Shaping a nanobody against a DUF721 protein

A surface that mixes oily and charged side chains poses a double problem: a binder must cover the hydrophobic groups without stranding the polar ones away from water or hydrogen-bond partners. The DUF721 domain-containing protein from Chlorobiaceae presents such a site, largely helical, with methionine, leucine and aromatic rings lying beside glutamates.

Target sequence: MIMSKAKPPRELGGIIADVFCKIGMTEAYDEYKTLHAWKNVVGETIAKVTSVEKMKDGNLYVKVKSPSWRMELNFRKRDITKRLNKAVGYEMIRTIIFK

Starting nanobody: EVQLVESGGGLVKPGGSLRLSCAASGFTVGDNVMAWFRQAPGKEREFVSAIGLLGSTQYADSVKGRFTISRDNAKNSLYLQMNSLRAEDTAVYYCARVEFIDSGGRPTIIFYWGQGTLVTVSS

Structure prediction before any mutation:
Amino acid sequence: MIMSKAKPPRELGGIIADVFCKIGMTEAYDEYKTLHAWKNVVGETIAKVTSVEKMKDGNLYVKVKSPSWRMELNFRKRDITKRLNKAVGYEMIRTIIFK
Amino acid sequence: EVQLVESGGGLVKPGGSLRLSCAASGFTVGDNVMAWFRQAPGKEREFVSAIGLLGSTQYADSVKGRFTISRDNAKNSLYLQMNSLRAEDTAVYYCARVEFIDSGGRPTIIFYWGQGTLVTVSS
Repeated sequence: MIMSKAKPPRELGGIIADVFCKIGMTEAYDEYKTLHAWKNVVGETIAKVTSVEKMKDGNLYVKVKSPSWRMELNFRKRDITKRLNKAVGYEMIRTIIFK
Repeated sequence: EVQLVESGGGLVKPGGSLRLSCAASGFTVGDNVMAWFRQAPGKEREFVSAIGLLGSTQYADSVKGRFTISRDNAKNSLYLQMNSLRAEDTAVYYCARVEFIDSGGRPTIIFYWGQGTLVTVSS
């Protein structure tokens, strides 16, 4: 018995929820920041041939479409990690695993 | 049009279980941060659980170990499995799409709410 209603999104003035959000959504926000930083750090060309898959225990797992790009990105791994952490604002990522 | 429709609420005895569902339309659940909140009568809406873009999950301390958030991208749906229910879990439960707006270091959070589903835990 699910009623199908047109439900407008309720953005009642936006919630500034520094404490509210931080308590419950810090990790989700970190994932959001990491995903958006990836494209900016590696550029559109590399972003199109990669896919960020998960982040666990400081490891960022990234799928790469071709072996040649995987070799290139592994060569740049330390630089990419530094730039990602700078973009996020703290040392969140220890290393990147290209697969 | 963005729509969130919760279901699965009801009356349950302490110690029981319920599974809440949230059917989404107008956006893709897997492309968004999704959350459950709840509001007991006379109280402010409080965070229950969230699932992030890369699949991480977070829980309020009061529900950790008893509740499990999950999503099914093929069905474009969000779920909350609630086990070992207590009287203090009685509330209207809301599914939420969470949007972060990062405008220079201090995030603004916009919530898009469903209409809610009532969970009553009572003898």

All structures and outcomes described here are computed rather than measured, and real binding may differ. Residues are numbered sequentially along each chain, not by an antibody scheme. Replacements are always in the binder, and each design is made from the running best and compared with it.

At the start, the binder's CDR2 loop surrounds target Glu31 with hydrogen bonds, while CDR3 lies against target Phe20, Tyr29 and Tyr32. CDR1 touches target Ala28, and the framework's Phe47 covers target Gly24 and Met25.

1. Leucine in place of Gln58, with tyrosine in place of Phe100, scores far below the starting design. In CDR2, Gln58 hydrogen-bonds to the backbone of target Gly24 and Glu27, which a leucine side chain cannot do. In CDR3, Phe100 rests against target Tyr29 and Tyr32, where tyrosine must accommodate an extra hydroxyl. No reliable complex is predicted, so the cause stays open.

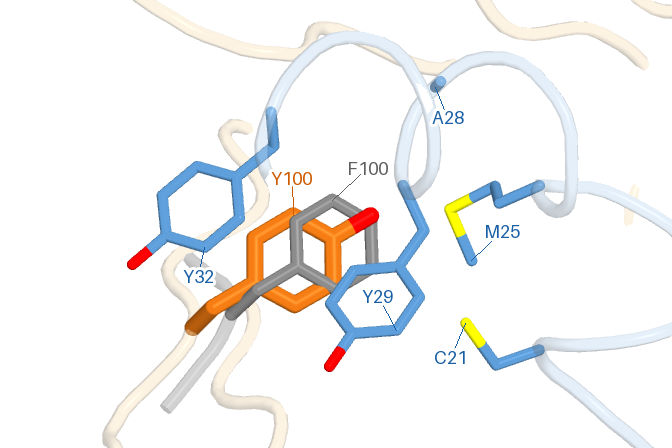
Tyrosine (new, orange) in place of Phe100 (old, gray), overlaid on the earlier pose near target Tyr29 and Tyr32 (blue). Only one of the repeated predictions is pictured each time, with dashes for its possible hydrogen bonds; only those that persist from model to model count as bonds in the text.

2. Arginine in place of Gln58, again with tyrosine in place of Phe100, is predicted to be very damaging. Arginine might in principle pair with target Glu27, but it is longer than glutamine and may fit the neighboring backbone poorly. The binder's placement is uncertain, and the shared tyrosine could also be responsible.

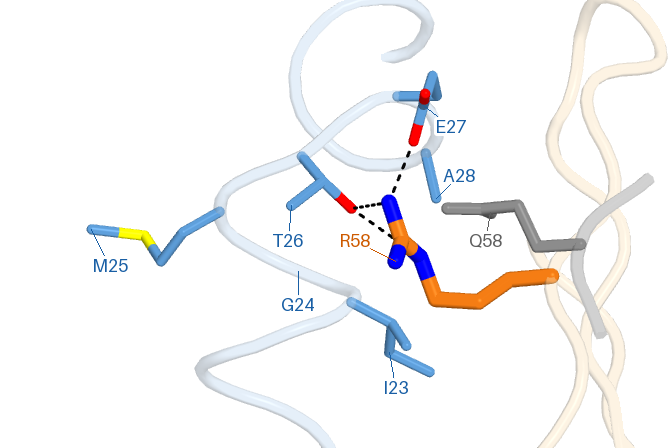
Arginine in place of Gln58, near target Gly24, Met25 and Glu27.

3. Glycine in place of Gln58 and valine in place of Pro107 are predicted to be tolerated, without gain, and are not kept. Glycine gives up glutamine's hydrogen bonds and packing, while valine preserves the CDR3 contact with target Tyr29. The binder shifts and its Ser56 settles against target Glu31, so the Gln58 bonds appear dispensable in this setting.

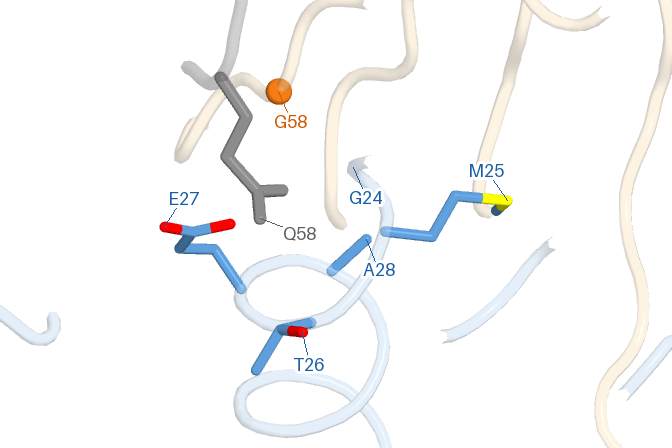
Glycine in place of Gln58, beside target Gly24, Met25 and Glu27.

4. With isoleucine in place of Leu53 and leucine in place of Ile109, the design scores about level with the start, which remains the running best. Position 53 in CDR2 retains target Glu31 and Leu35 but loses Tyr32, while Leu109 in CDR3 gains packing against target Phe20. The two may offset each other.

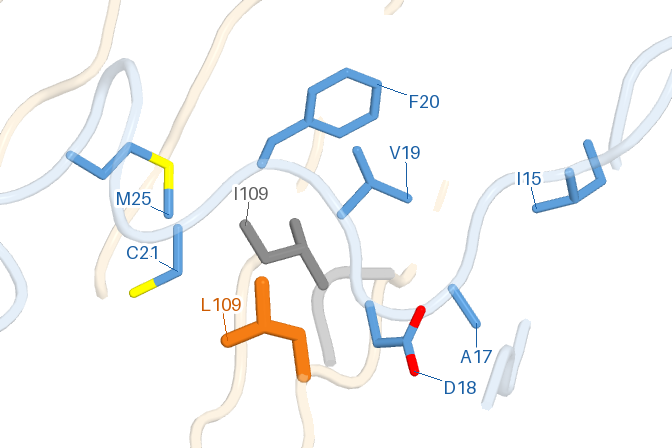
Leucine in place of Ile109, near target Ile15, Ala17 and Phe20.

5. Alanine in place of Ser56 joins leucine in place of Gln58 and tyrosine in place of Phe100, and the predicted effect is strongly negative. The Ser56 hydroxyl bonds to target Glu31, so CDR2 now loses polar side chains at both 56 and 58. No dependable pose emerges to show which change matters.

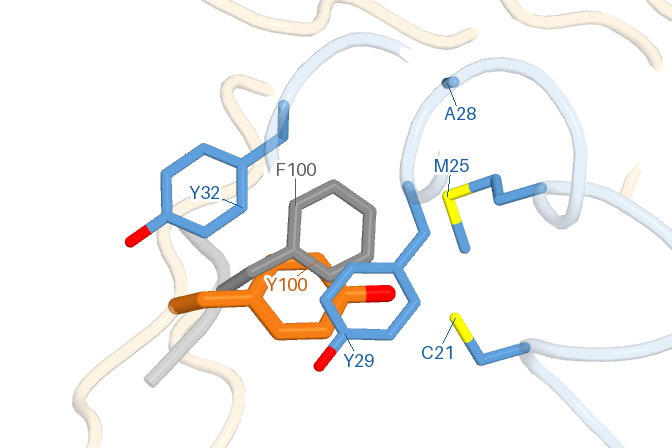
Tyrosine in place of Phe100, superimposed on the earlier pose beside target Met25, Tyr29 and Tyr32.

6. Tryptophan in place of Leu54, with histidine in place of Arg106, scores below the running best. CDR2's Leu54 nestles among target Glu31, Leu35, Val52 and Lys54, between helix and strand, and CDR3's Arg106 forms a salt bridge with target Asp18. The new arrangement is unresolved, but an indole may fit that niche badly, and mostly neutral histidine is a poor substitute for arginine's charge.

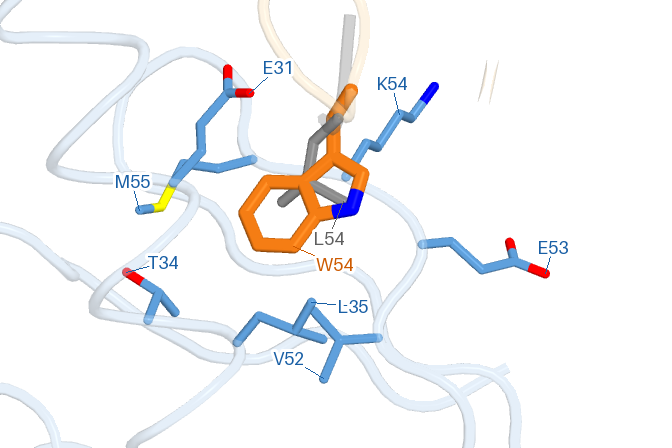
Tryptophan in place of Leu54, among target Glu31, Leu35, Val52 and Lys54.

7. Histidine in place of Leu54 and methionine in place of Pro107 are predicted to be very harmful. A polar ring replaces the hydrocarbon next to target Leu35, and a flexible chain replaces the rigid proline next to target Tyr29. Either could disturb packing, though the model cannot place this binder reliably.

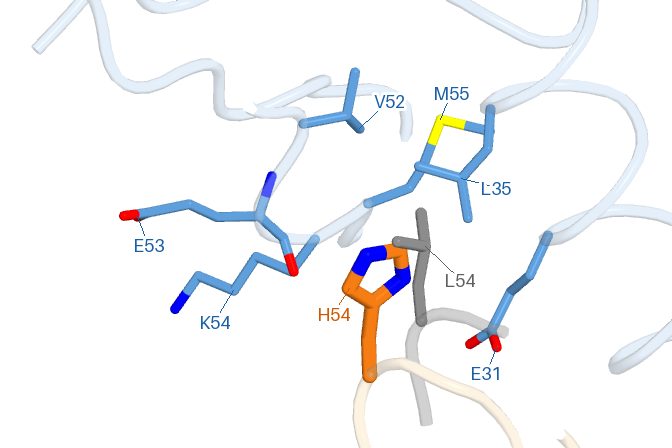
Histidine in place of Leu54, near target Leu35, Val52 and Lys54.

8. For arginine in place of Gly52 and asparagine in place of Asp102, the predicted effect is neutral, and neither is retained. From CDR2, Arg52 forms a salt bridge with target Glu31 and bonds to the backbone of target Ile23. However, the binder moves, Ser56 loses its bonds to target Glu31, and framework Glu44 approaches the like charge of target Glu11. Asn102 in CDR3 also lacks aspartate's bond to target Tyr29. The gains seem to be paid for elsewhere.

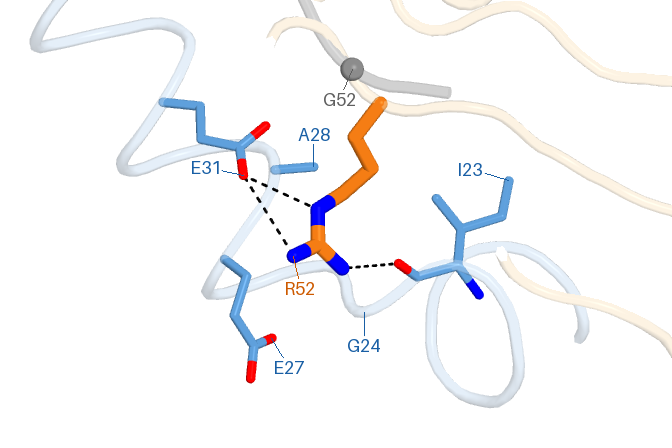
Arginine in place of Gly52, with target Ile23, Glu27 and Glu31.

9. Tyrosine in place of Val33, with valine in place of Leu54, scores far below the running best. Val33 in CDR1 sits against target Ala28, where a large ring may lack room, and the shorter Val54 may fail to reach the target's strand. Without a trustworthy pose, both explanations are conjecture.

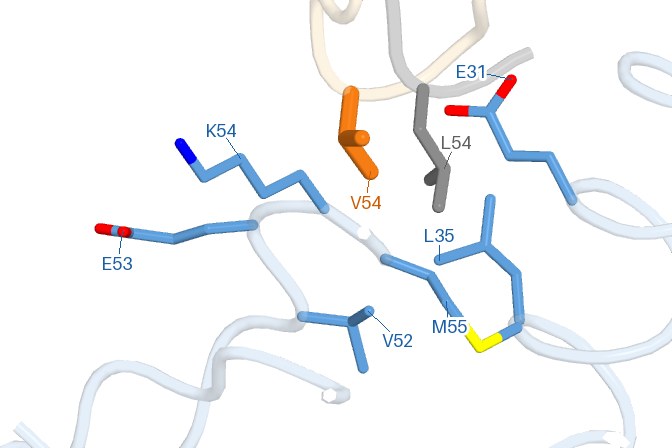
Valine in place of Leu54, near target Leu35, Val52 and Lys54.

10. Proline in place of Gly55, isoleucine in place of Thr108 and histidine in place of Ile110 are predicted to be harmless but no better, and are set aside. Pro55 in CDR2 only grazes target Glu31, while the two CDR3 residues brush the target loop around Glu11. Such marginal contacts may explain the tolerance.

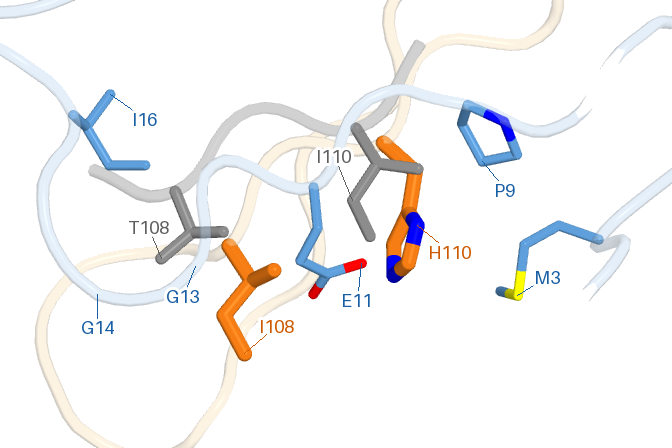
Isoleucine in place of Thr108 and histidine in place of Ile110, near target Pro9, Glu11 and Gly14, with the old binder overlaid on the new pose.

11. Tryptophan in place of Leu53 and phenylalanine in place of Arg106 have a strongly negative predicted effect. Leu53 fits against target Tyr32 and Leu35, which tryptophan may crowd, and phenylalanine cannot form the salt bridge to target Asp18. The predicted complex is too uncertain to distinguish these costs.

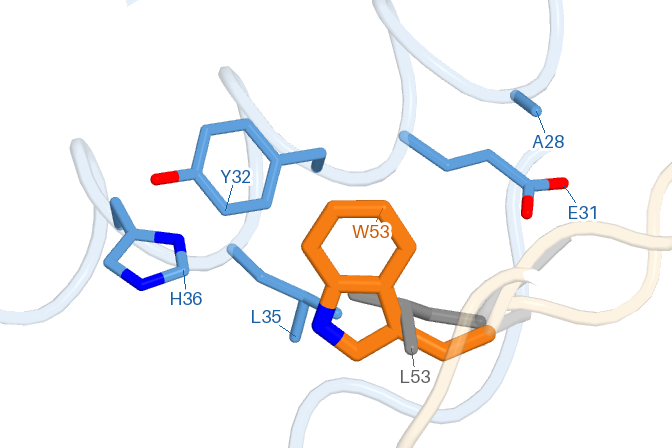
Tryptophan in place of Leu53, laid onto the earlier pose beside target Glu31, Tyr32 and Leu35.

12. Glutamate in place of Val33, with isoleucine in place of Leu54, is predicted to be severely damaging. No convincing pose is found. Glutamate would bring charge to target Ala28, close to the acidic Glu27 and Glu31, while isoleucine branches nearer the backbone than leucine and may not fill the same space.

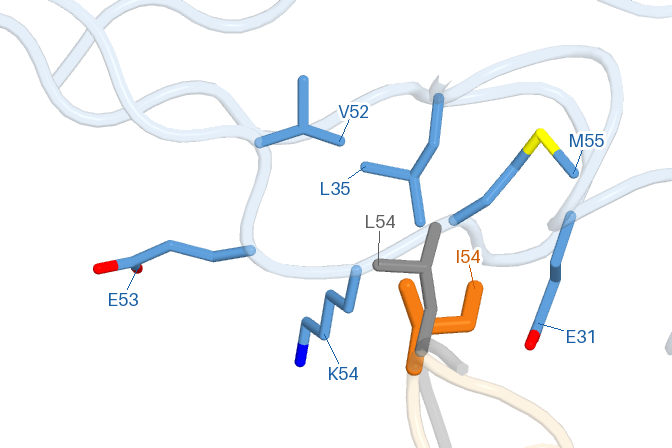
Isoleucine in place of Leu54, overlaid on the earlier pose near target Glu31, Leu35 and Val52.

13. Glutamate in place of Thr57, with valine in place of Pro107, scores above the start and becomes the running best. Glu57 in CDR2 has no lasting contact with the target, Val107 meets target Tyr29 as proline did, and Gln58 loses its bond to target Gly24. These contacts do not explain the gain.

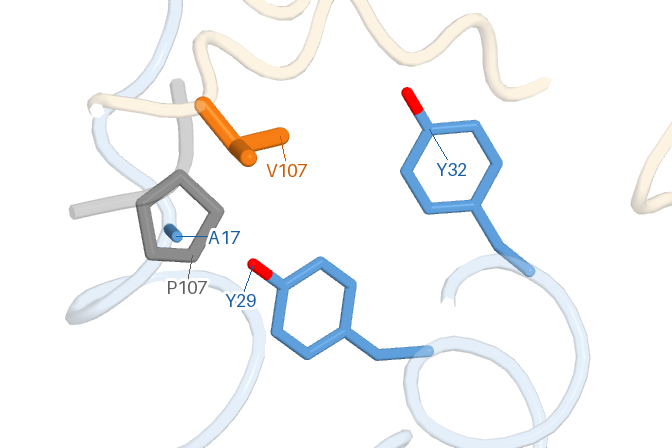
Valine in place of Pro107, near target Ala17, Tyr29 and Tyr32.

14. Valine in place of Leu53, isoleucine in place of Leu54 and alanine in place of Gly55 together score far below the new running best. In that parent, both leucines bond through their backbones to target Glu31, and Leu54 also touches target Thr34 and pairs backbone to backbone with target Met55. The variant has no well-defined placement, suggesting that this turn needs a particular shape as well as hydrophobicity.

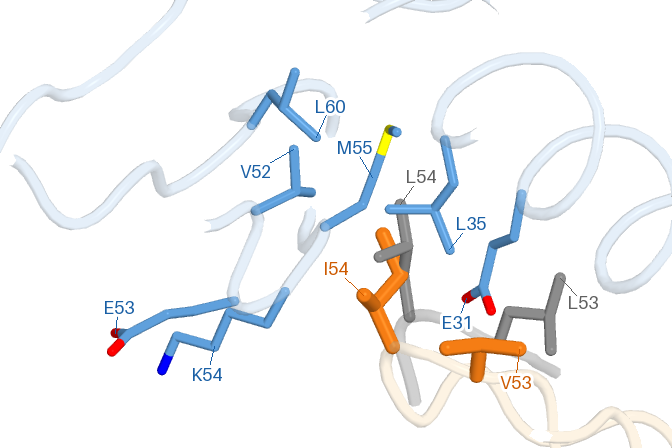
Isoleucine in place of Leu54 and valine in place of Leu53, with target Glu31, Leu35 and Met55.

15. Alanine in place of Ser56 and tyrosine in place of Phe100 are predicted to be harmful. Ala56 keeps the backbone bond to target Glu31 but lacks the hydroxyl bond. The binder shifts, position 100 loses the contact with target Phe20 that it has in the running best, and framework Phe37 leaves target Met25. Reduced hydrophobic coverage may contribute to the decline.

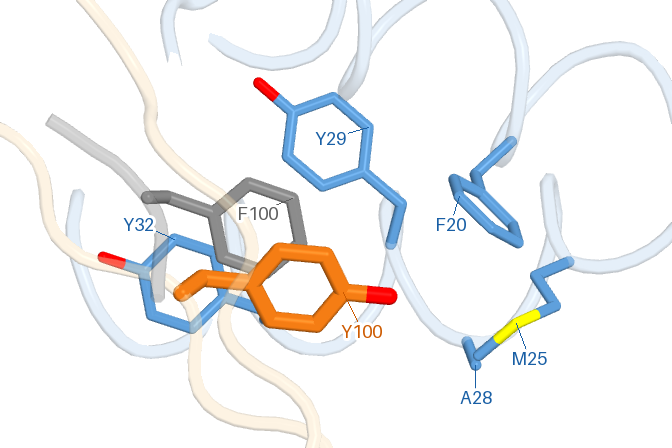
Tyrosine in place of Phe100, near target Phe20, Tyr29 and Tyr32.

16. Threonine in place of Val33 and leucine in place of Glu57 are predicted to be helpful, and both are carried forward. Thr33 only skims target Met25 and Ala28, Leu57 lightly meets target Glu27, and Gln58 regains its bond to target Gly24. Removing a negative charge near target Glu27 could help, although neither replacement is tested alone.

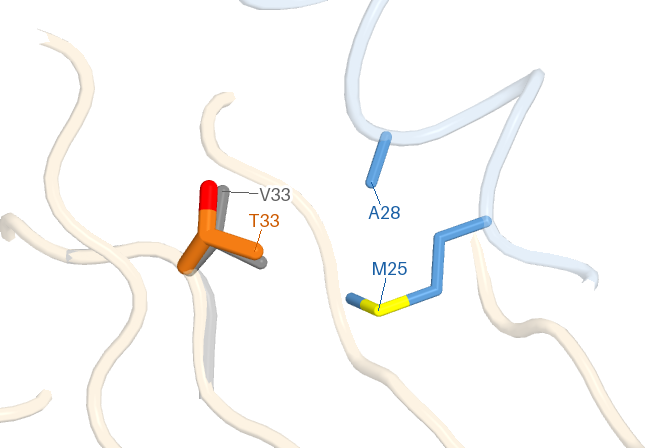
Threonine in place of Val33, beside target Met25 and Ala28, with the old binder superimposed on the new pose.

17. With arginine in place of Leu57 and threonine in place of Tyr112, the predicted effect is negative. Despite its opposite charge, Arg57 forms no salt bridge with target Glu27, and Thr112 in CDR3 loses only a faint contact with target Ser4. Such small changes leave the outcome unexplained.

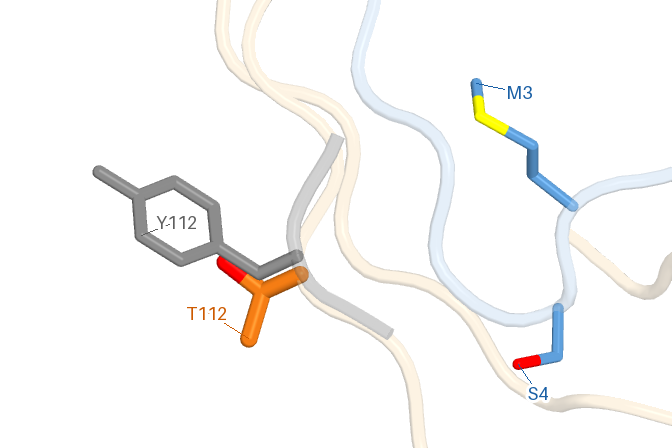
Threonine in place of Tyr112, near target Met3 and Ser4.

18. Valine in place of Thr33, with aspartate in place of Ser56, scores far below the running best. Earlier designs accommodate Val33, so suspicion falls on aspartate. Ser56 lies against target Glu27 and bonds to target Glu31, and a carboxylate there would probably repel both, though no reliable structure confirms this.

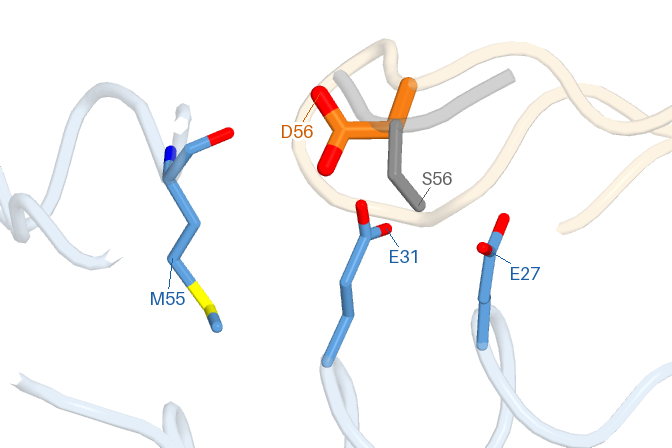
Aspartate in place of Ser56, with target Glu27, Glu31 and Met55.

19. Alanine in place of Ser56, leucine in place of Gln58 and tyrosine in place of Phe100 are predicted to be advantageous, and all are kept. Ala56 lies against target Glu27 and Glu31 and retains its backbone bond to the latter. Leu58 gives up glutamine's hydrogen bonds but still covers target Met25 and Glu27, and Tyr100 holds target Phe20, Tyr29 and Tyr32. The same trio scores far below its parent in design 5. The two parents differ only at positions 33, 57 and 107, so its value depends on that background, for reasons the contacts do not reveal.

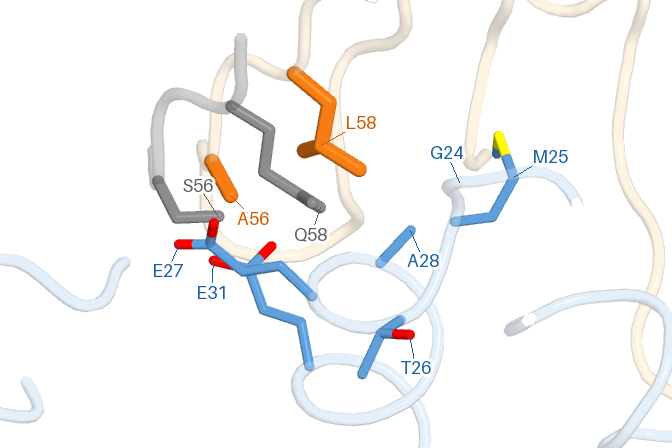
Leucine in place of Gln58 and alanine in place of Ser56, near target Met25, Glu27 and Glu31.

Design 19 is the overall best. It scores far above the start, has a confidently predicted interface, and carries the new residues Thr33, Ala56, Leu57, Leu58, Tyr100 and Val107.

Final nanobody: EVQLVESGGGLVKPGGSLRLSCAASGFTVGDNTMAWFRQAPGKEREFVSAIGLLGALLYADSVKGRFTISRDNAKNSLYLQMNSLRAEDTAVYYCARVEYIDSGGRVTIIFYWGQGTLVTVSS

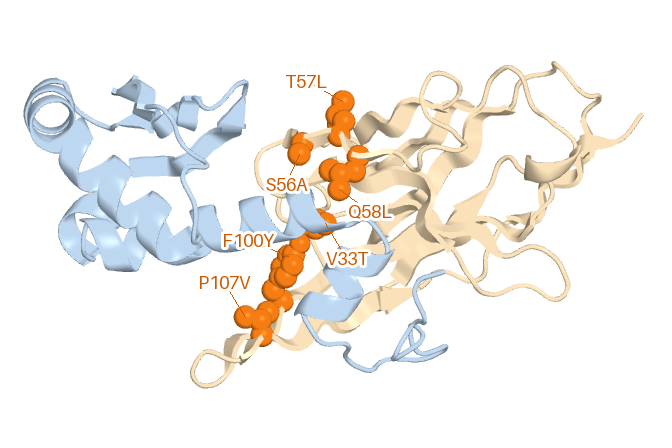
The final complex, with the target pale blue, the binder pale orange and side chains that differ from the start as orange spheres.

Against this target, the predictions favor a binder that meets polar groups largely with backbone and covers the surrounding surface with well-fitted nonpolar side chains. The backbone of binder residues 53 to 56 bonds to target Glu31, while Leu53 and Leu54 cover target Leu35 and its neighbors. Position 56 suits a small, uncharged residue. In CDR3, aromatic rings at 100 and 111 and aliphatic residues at 98, 107 and 109 together cover target Phe20, Tyr29 and Tyr32. Framework Phe37 and Phe47 extend the coverage to target Ile23 through Met25, and binder Leu54 and Ile109 pair with the backbone of target Met55 and Ile15, respectively.

The predictions also favor keeping Leu54, since every design that replaces it scores lower, though always alongside other changes. With the same caution, they argue against acid at 33 or 56, large rings at 33 or 53, and loss of Arg106. Ala56, Leu58 and Tyr100 are favored as a set, and among these designs only in the company of Thr33, Leu57 and Val107.